# A nanobody against a bacterial isochorismatase-like protein

Our target is a bacterial protein containing an isochorismatase-like domain: MSHGGRLLDRHASLVLMIDVQESYRGKIYAEERFARALKRLLRAAHLVGVPVIATEQYPRGLGPTWPELKELLPENTPVIAKRCLSCWGASGFSDTLRSLARTQVVVCGLETHACVNQTVHDLLERGFQAHVPVDAVSSRFELDYRYGLEKMFHCGAIPATTEMVAFEWLRTADAPEFKAVQQLFK

Our starting binder is a nanobody: EVQLQASGGGLVQAGGSLRLSCAASGSADFFYYYAWYRQSPGKERELVAKSFGDKIGYADSVKGRFTISNDAAKNTVDLQMNSLKPEDTAVYYCNAYFTRPKGSVYYQSTVWGQGTQVTVSS

Predicted structure:
Amino acid sequence: MSHGGRLLDRHASLVLMIDVQESYRGKIYAEERFARALKRLLRAAHLVGVPVIATEQYPRGLGPTWPELKELLPENTPVIAKRCLSCWGASGFSDTLRSLARTQVVVCGLETHACVNQTVHDLLERGFQAHVPVDAVSSRFELDYRYGLEKMFHCGAIPATTEMVAFEWLRTADAPEFKAVQQLFK
Amino acid sequence: EVQLQASGGGLVQAGGSLRLSCAASGSADFFYYYAWYRQSPGKERELVAKSFGDKIGYADSVKGRFTISNDAAKNTVDLQMNSLKPEDTAVYYCNAYFTRPKGSVYYQSTVWGQGTQVTVSS
Repeated sequence: MSHGGRLLDRHASLVLMIDVQESYRGKIYAEERFARALKRLLRAAHLVGVPVIATEQYPRGLGPTWPELKELLPENTPVIAKRCLSCWGASGFSDTLRSLARTQVVVCGLETHACVNQTVHDLLERGFQAHVPVDAVSSRFELDYRYGLEKMFHCGAIPATTEMVAFEWLRTADAPEFKAVQQLFK
Repeated sequence: EVQLQASGGGLVQAGGSLRLSCAASGSADFFYYYAWYRQSPGKERELVAKSFGDKIGYADSVKGRFTISNDAAKNTVDLQMNSLKPEDTAVYYCNAYFTRPKGSVYYQSTVWGQGTQVTVSS
């Protein structure tokens, strides 16, 4: 009875937010769009009950996840420090991700061509679906952003936007959360 | 539990100086971000200064007058405020981010100080 569909299911999804840290603030291609998309994504995930994992690259040097994004996360959200580019190389990451028993990963954060790209490839190799909302990833420079997306999509990552993600989780206007989620995108 | 205690506020004449201090106490793996915010009556809380790694940032309104510094050995962060103006009058809050291990995974945590009043008279 499988249809091979690639729509997100709110009961099979998690959000992975990669390295959205203070050191990058003010330096990111399309930063205003990126920041707005992340806030919408995190709020939508909260409303529909999709769990979040966050990572921080070398937080001693690059600082914390943006405080305004941290405030949108549940208190028990794992924020995993790493020094490797792929999240898969971070101590405790694979166990944390597998404990959620989710097969669909909505990947957002920084940088599209670096930590995001390498993590997406590792996820795909391990049988996860990787959905990449193009408005919720970025790089310091547009060229790296564009080719990071091209590479991930050629390797099987699924293109999305934050609004596409949110409405796939909802599926129907009859969902109890529909009105609240719709307001995020007005 | 981790707590921040802010001190050093008070009343000062315009053109004067104050040094605010914020001391962290309690169990943490390490602190990696410090910030000072301020809030005037009827206004939103605004960032004044931040420090993490080798980086320091200031609000435009205080650049050249305020200096943030930290002492990792004492887990303190200070804000030296020089050439004070009446518009600097506000409650000043310190904020810190720290890590706390839980098994093989670190978690980011935040904490706020109570606030200390700075009043600059003309």

The site on the target includes helical residues E22 and S23, a stretch from E56 to P64, a strand running through V79, I80 and A81, and a loop carrying S91 and G92. The binder meets it with all three CDR loops. Numbering is sequential along each chain, rather than by an antibody convention.

Every structure and outcome here is a computed prediction, unverified by experiment. We compare each trial with the best design so far, which we call the template.

## CDR1 and CDR2

In the Y32P/Y33G variant, predicted recognition of the target is far poorer. In the template's CDR1, Y32 hydrogen bonds to target E56 and lies against P59, G63 and P64, while Y33 touches target E22 and P64. The variant has no reliable binding pose. Removing both rings probably costs packing surface, and proline beside glycine may also reshape the loop.

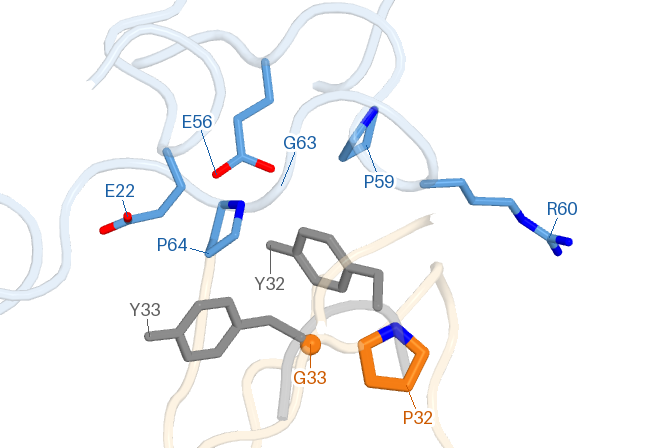
Y32P/Y33G laid onto the template's pose near target E22, E56 and P64, with old side chains gray, new ones orange and target residues blue. These views use one predicted model apiece and draw its polar contacts as dashes; the text goes by what most predictions agree on, which may be fewer bonds.

We evaluate F52N/G53S in CDR2, and this binder is predicted to bind far more weakly than the template. Binder F52 rests against target E22, S23, L62 and G63, and G53 makes a backbone hydrogen bond with target R60. Again, no dependable pose emerges. A small, polar asparagine may be a poor substitute for that broad ring.

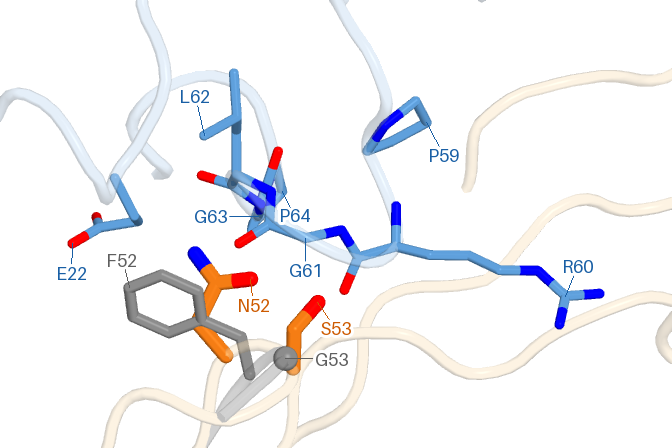
F52N/G53S laid onto the template's pose near target E22 and R60 to G63.

F52L/Y107F greatly weakens predicted binding. Leucine keeps position 52 hydrophobic, and phenylalanine keeps the CDR3 ring that meets target T77 and P78, yet the variant cannot be placed with confidence. Hydrophobicity alone may not suffice at 52, although the lost hydroxyl at 107 could also matter.

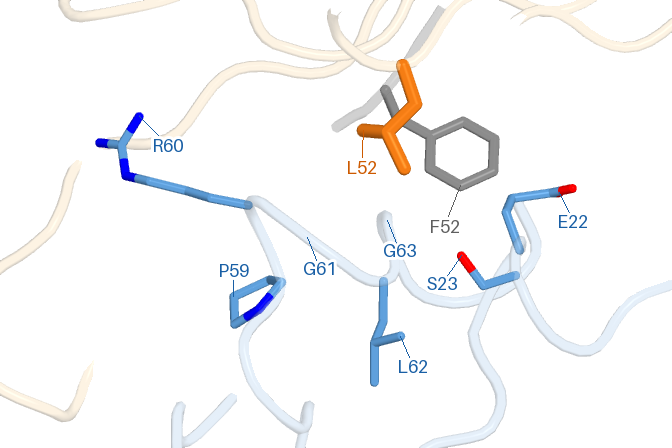
F52L beside target E22, S23, L62 and G63.

For F52P/S104L, the prediction is much weaker binding, and the pose is again uncertain. Proline removes the ring at 52 and constrains the backbone. Leucine adds bulk in CDR3, where S104 only grazes target S91 and G92. Either could be responsible.

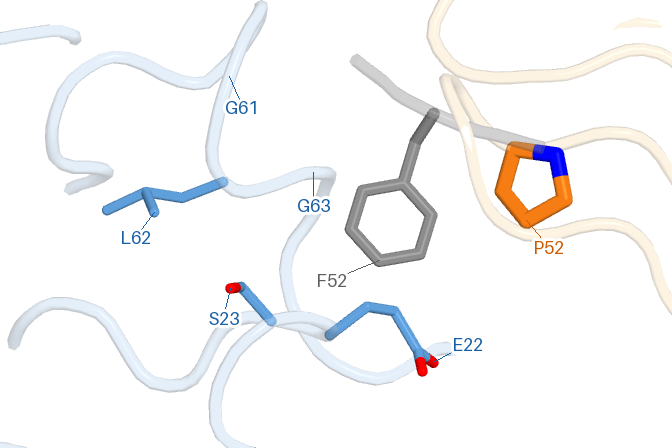
F52P beside target E22, S23, L62 and G63.

## CDR3 and its CDR1 neighbors

In the Y32F/S104A variant, modelled recognition is poorer. Without its hydroxyl, binder residue 32 loses the hydrogen bond to target E56. It also lets go of P59, keeping G63 and P64, while binder A104 settles against target S91. That new contact apparently does not offset the losses, but we cannot separate the two mutations.

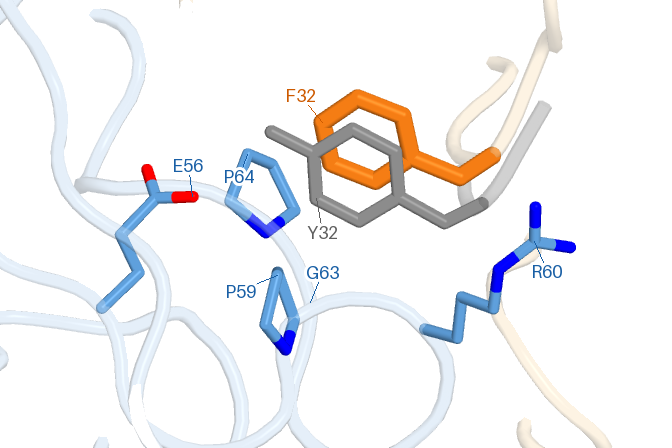
Y32F with target E56, P59, G63 and P64.

Next we evaluate T99L/S104G, which is expected to bind more strongly and becomes the template. Binder T99 has no lasting contact, whereas L99 reaches target P59 and A81. G104 makes a backbone hydrogen bond to target S91.

The neighbors adjust too. Binder Y106 gains a backbone hydrogen bond with target A81, Y107 trades T77 for I80, and Y32 picks up R60, while Y33 leaves E22 and Y97 leaves P67. Added nonpolar surface and a more flexible loop plausibly help CDR3 lie along the target's strand.

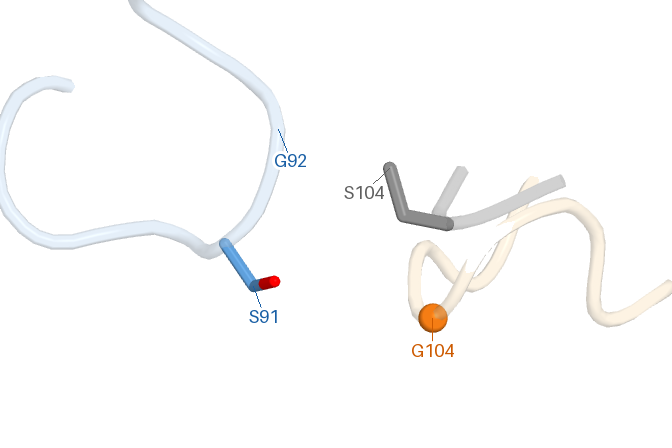
S104G beside target S91 and G92.

Y32F/Q108T strengthens predicted binding, and we carry both mutations forward. Binder F32 gives up the hydrogen bond to target E56, but this time keeps its packing on P59, R60, G63 and P64. Like Q108, binder T108 hydrogen bonds to target E56 and pairs its backbone with V79. The shorter side chain drops K70 and touches P59. Meanwhile, binder Y97 picks up target K70, and L99 moves from P59 to R60.

Notice that Y32F has now appeared in both a loss and a gain, so its surroundings seem to matter.

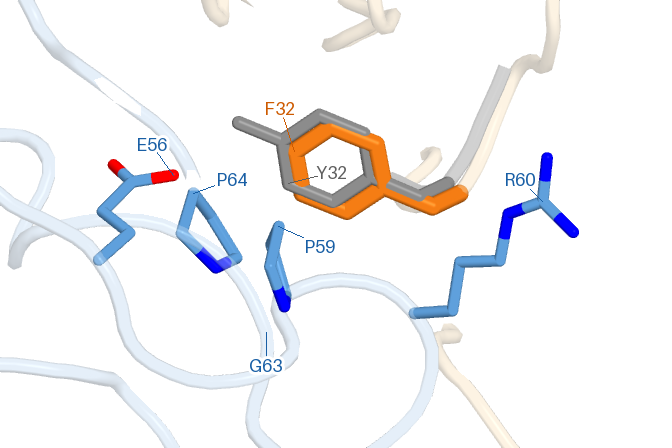
Y32F with target E56, P59, R60, G63 and P64.

## The CDR2 face and the CDR3 tip

For F52M/L99H, the computed result is much weaker binding, with no trustworthy pose. Flexible methionine replaces the ring against target L62 and G63, and a more polar histidine replaces the leucine against R60. Both mutations plausibly disturb packing on the same stretch.

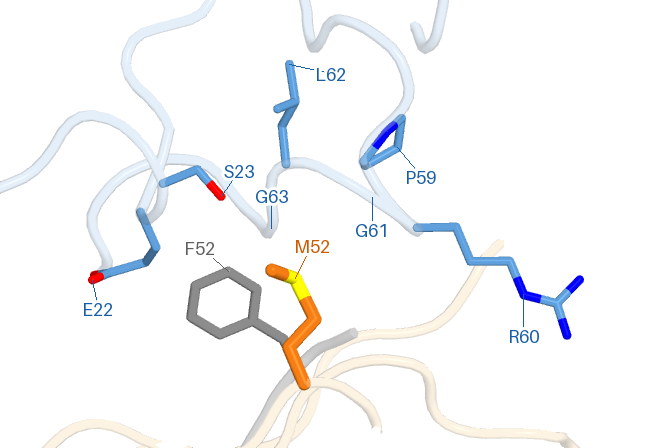
F52M near target E22, S23 and P59 to G63.

In the Y33V/K55Y variant, recognition is predicted to be far poorer. The template's Y33 lies against target P64, and its K55, in CDR2, just brushes S23 and G61. The variant finds no convincing pose. Valine may be too short to cover the proline, though the tyrosine at 55 also adds bulk and removes a charge.

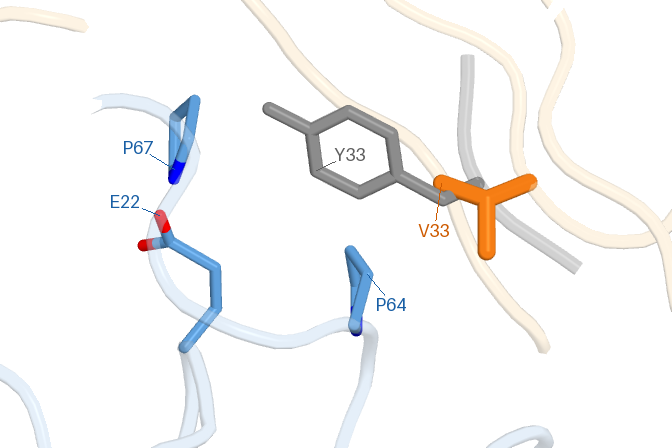
Y33V near target E22, P64 and P67.

We evaluate F52M/G104K, and it is modelled to bind far more weakly. Here we have a pose to inspect: binder M52 keeps target L62 and G63 but loses E22 and S23. K104 retains the backbone hydrogen bond to target S91. Binder L99 loses target R60, and T108 swaps P59 for V79. This suggests that the ring at 52 spans two parts of the target that methionine fails to bridge, though lysine may share the blame.

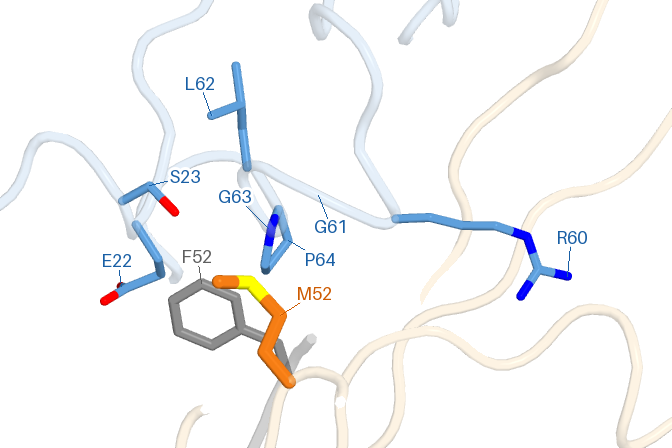
F52M with target E22, S23, L62 and G63.

K55V/G104S sharply weakens predicted binding. Binder V55 has no persistent contact where lysine had only a marginal one, and S104 still hydrogen bonds to target S91, though no longer through its backbone. These small differences do not explain so large a drop.

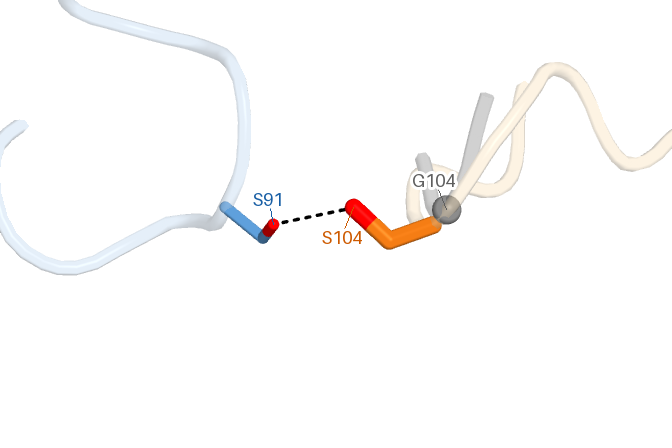
G104S beside target S91.

## Around target E56 and P64

For Y33F/T108L, the prediction is far weaker binding, in a different pose. Binder F33 meets target P67 instead of P64. L108 cannot hydrogen bond to target E56 as threonine does, and now lies against K70 and L73, its backbone pairing with N76 and T77 instead of V79. Losing that polar anchor may let CDR3 slip, but position 33 has lost a hydroxyl too.

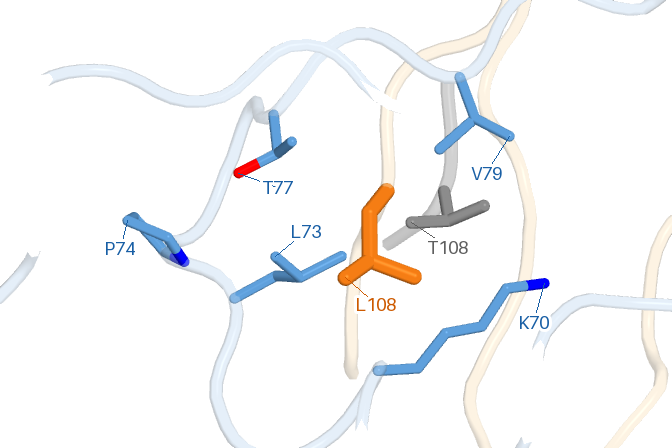
T108L near target K70, L73, T77 and V79, with the old binder laid onto the new pose.

In the F52Y/G53A variant, predicted recognition is better, and this becomes our template. Binder Y52 keeps the ring against target E22, L62 and G63, and adds a hydrogen bond to the backbone of S23. A53 lightly touches target R60 and G61, where glycine by now only skims R60. The new hydrogen bond is the likelier explanation, although the two mutations are not tested apart.

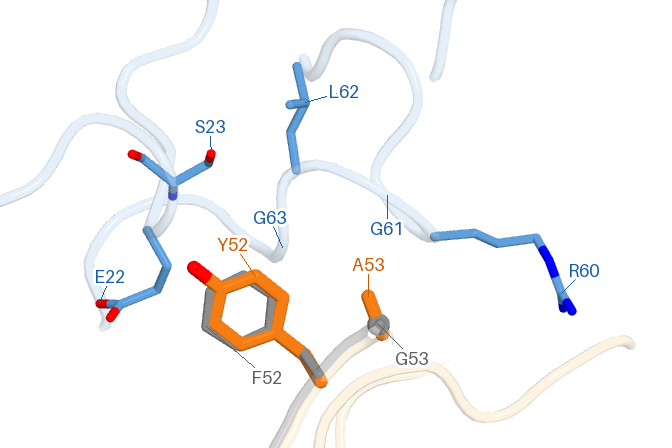
F52Y/G53A with target E22, S23 and R60 to G63.

We evaluate F32Y/Y106E, which is expected to bind about as strongly as the template, so we keep the template. Binder Y32 regains the hydrogen bond to target E56 but loses R60. E106 preserves the backbone hydrogen bond with target A81 and also packs against it, while binder T110 picks up target K70. Position 106 seems to work mainly through its backbone, which would explain why such a different side chain is tolerated.

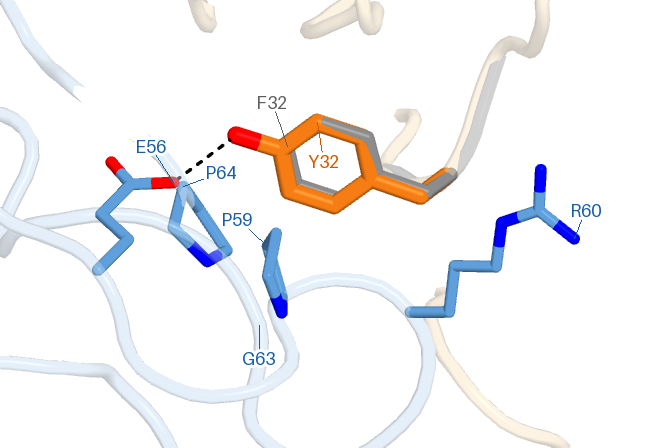
F32Y with target E56, P59, R60, G63 and P64.

L99P/T108H greatly weakens modelled binding, and the pose shifts. Binder P99 loses leucine's contact with target R60, and H108 leaves E56 and V79 for K70. Binder Y106 now pairs with target V79 instead of A81, G104 loses its bond to S91, and F32 loses G63. CDR3 appears to have slid out of register, perhaps through proline's rigidity, histidine's bulk, or both.

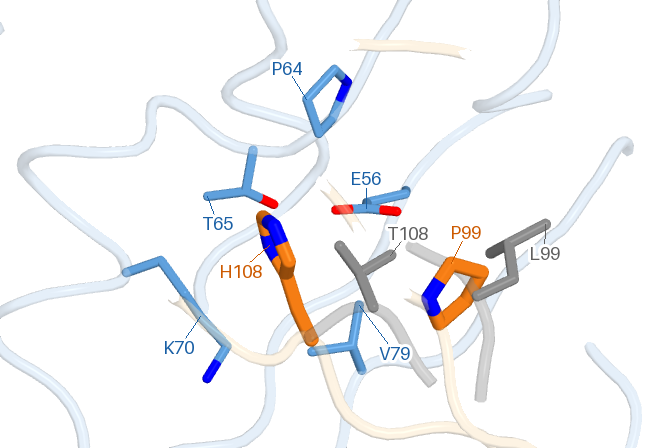
T108H and L99P near target E56, P64, K70 and V79, with the old binder laid onto the new pose.

For F30S/Y33F, computed binding is much weaker, and the pose is different. In CDR1, S30 loses the contact that phenylalanine makes with target R60, and F33 moves from target P64 to E71. Both variants carrying F33 change pose, hinting that the tyrosine hydroxyl matters, although its contacts do not show why.

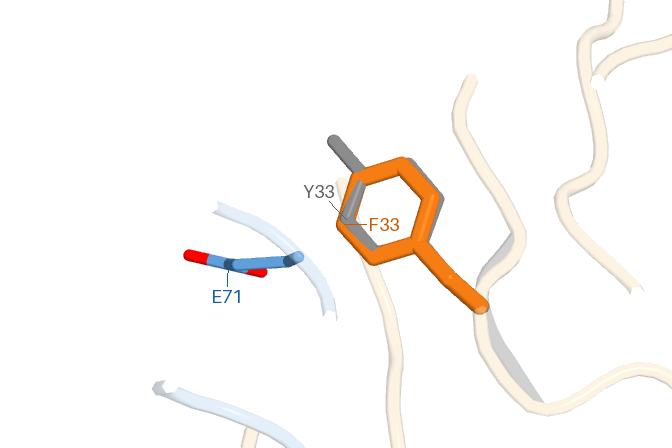
Y33F beside target E71, with the old binder laid onto the new pose.

## The whole interface

The best design carries Y32F/F52Y/G53A/T99L/S104G/Q108T. It is predicted to bind far better than the starting nanobody, with a confidently modelled interface.

Its sequence is: EVQLQASGGGLVQAGGSLRLSCAASGSADFFFYYAWYRQSPGKERELVAKSYADKIGYADSVKGRFTISNDAAKNTVDLQMNSLKPEDTAVYYCNAYFLRPKGGVYYTSTVWGQGTQVTVSS

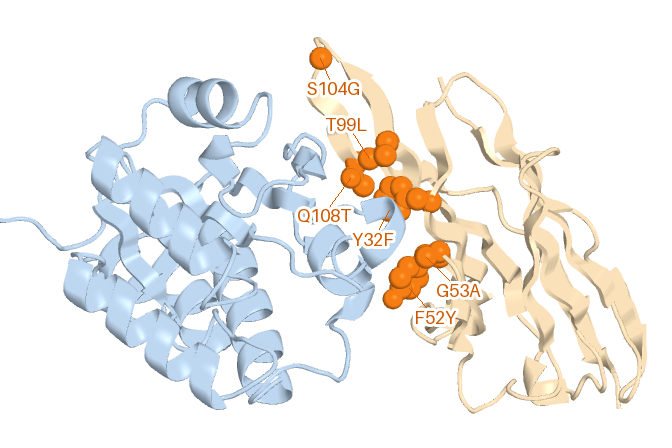
The final complex, with the target pale blue, the binder pale orange and side chains that differ from the start as orange spheres.

So what does this target want? Since every trial pairs two mutations, these preferences are inferences.

The predictions favor aromatic cover over the target's P59 to P64 stretch, from binder F30, F32, Y33 and Y52. Position 32 can take phenylalanine or tyrosine, depending on context, while 33 does best as tyrosine. At 52, the favored side chain is a ring spanning target E22 to G63, ideally with a hydroxyl for the S23 backbone, and with alanine beside it at 53.

In CDR3, they favor leucine at 99 against target R60, glycine at 104 beside S91, and a compact hydrogen-bonding threonine at 108 for E56. The backbones of binder 106 and 108 pair with target A81 and V79, while Y107 packs on P78 and I80. Two salt bridges, untested by mutation, complete the interface: binder K50 with target E22, and framework R45 with target E71.

The predictions argue against nonaromatic residues at 52, replacing Y33 or K55, shrinking F30, bulk at 104, proline or histidine at 99, and leucine or histidine at 108.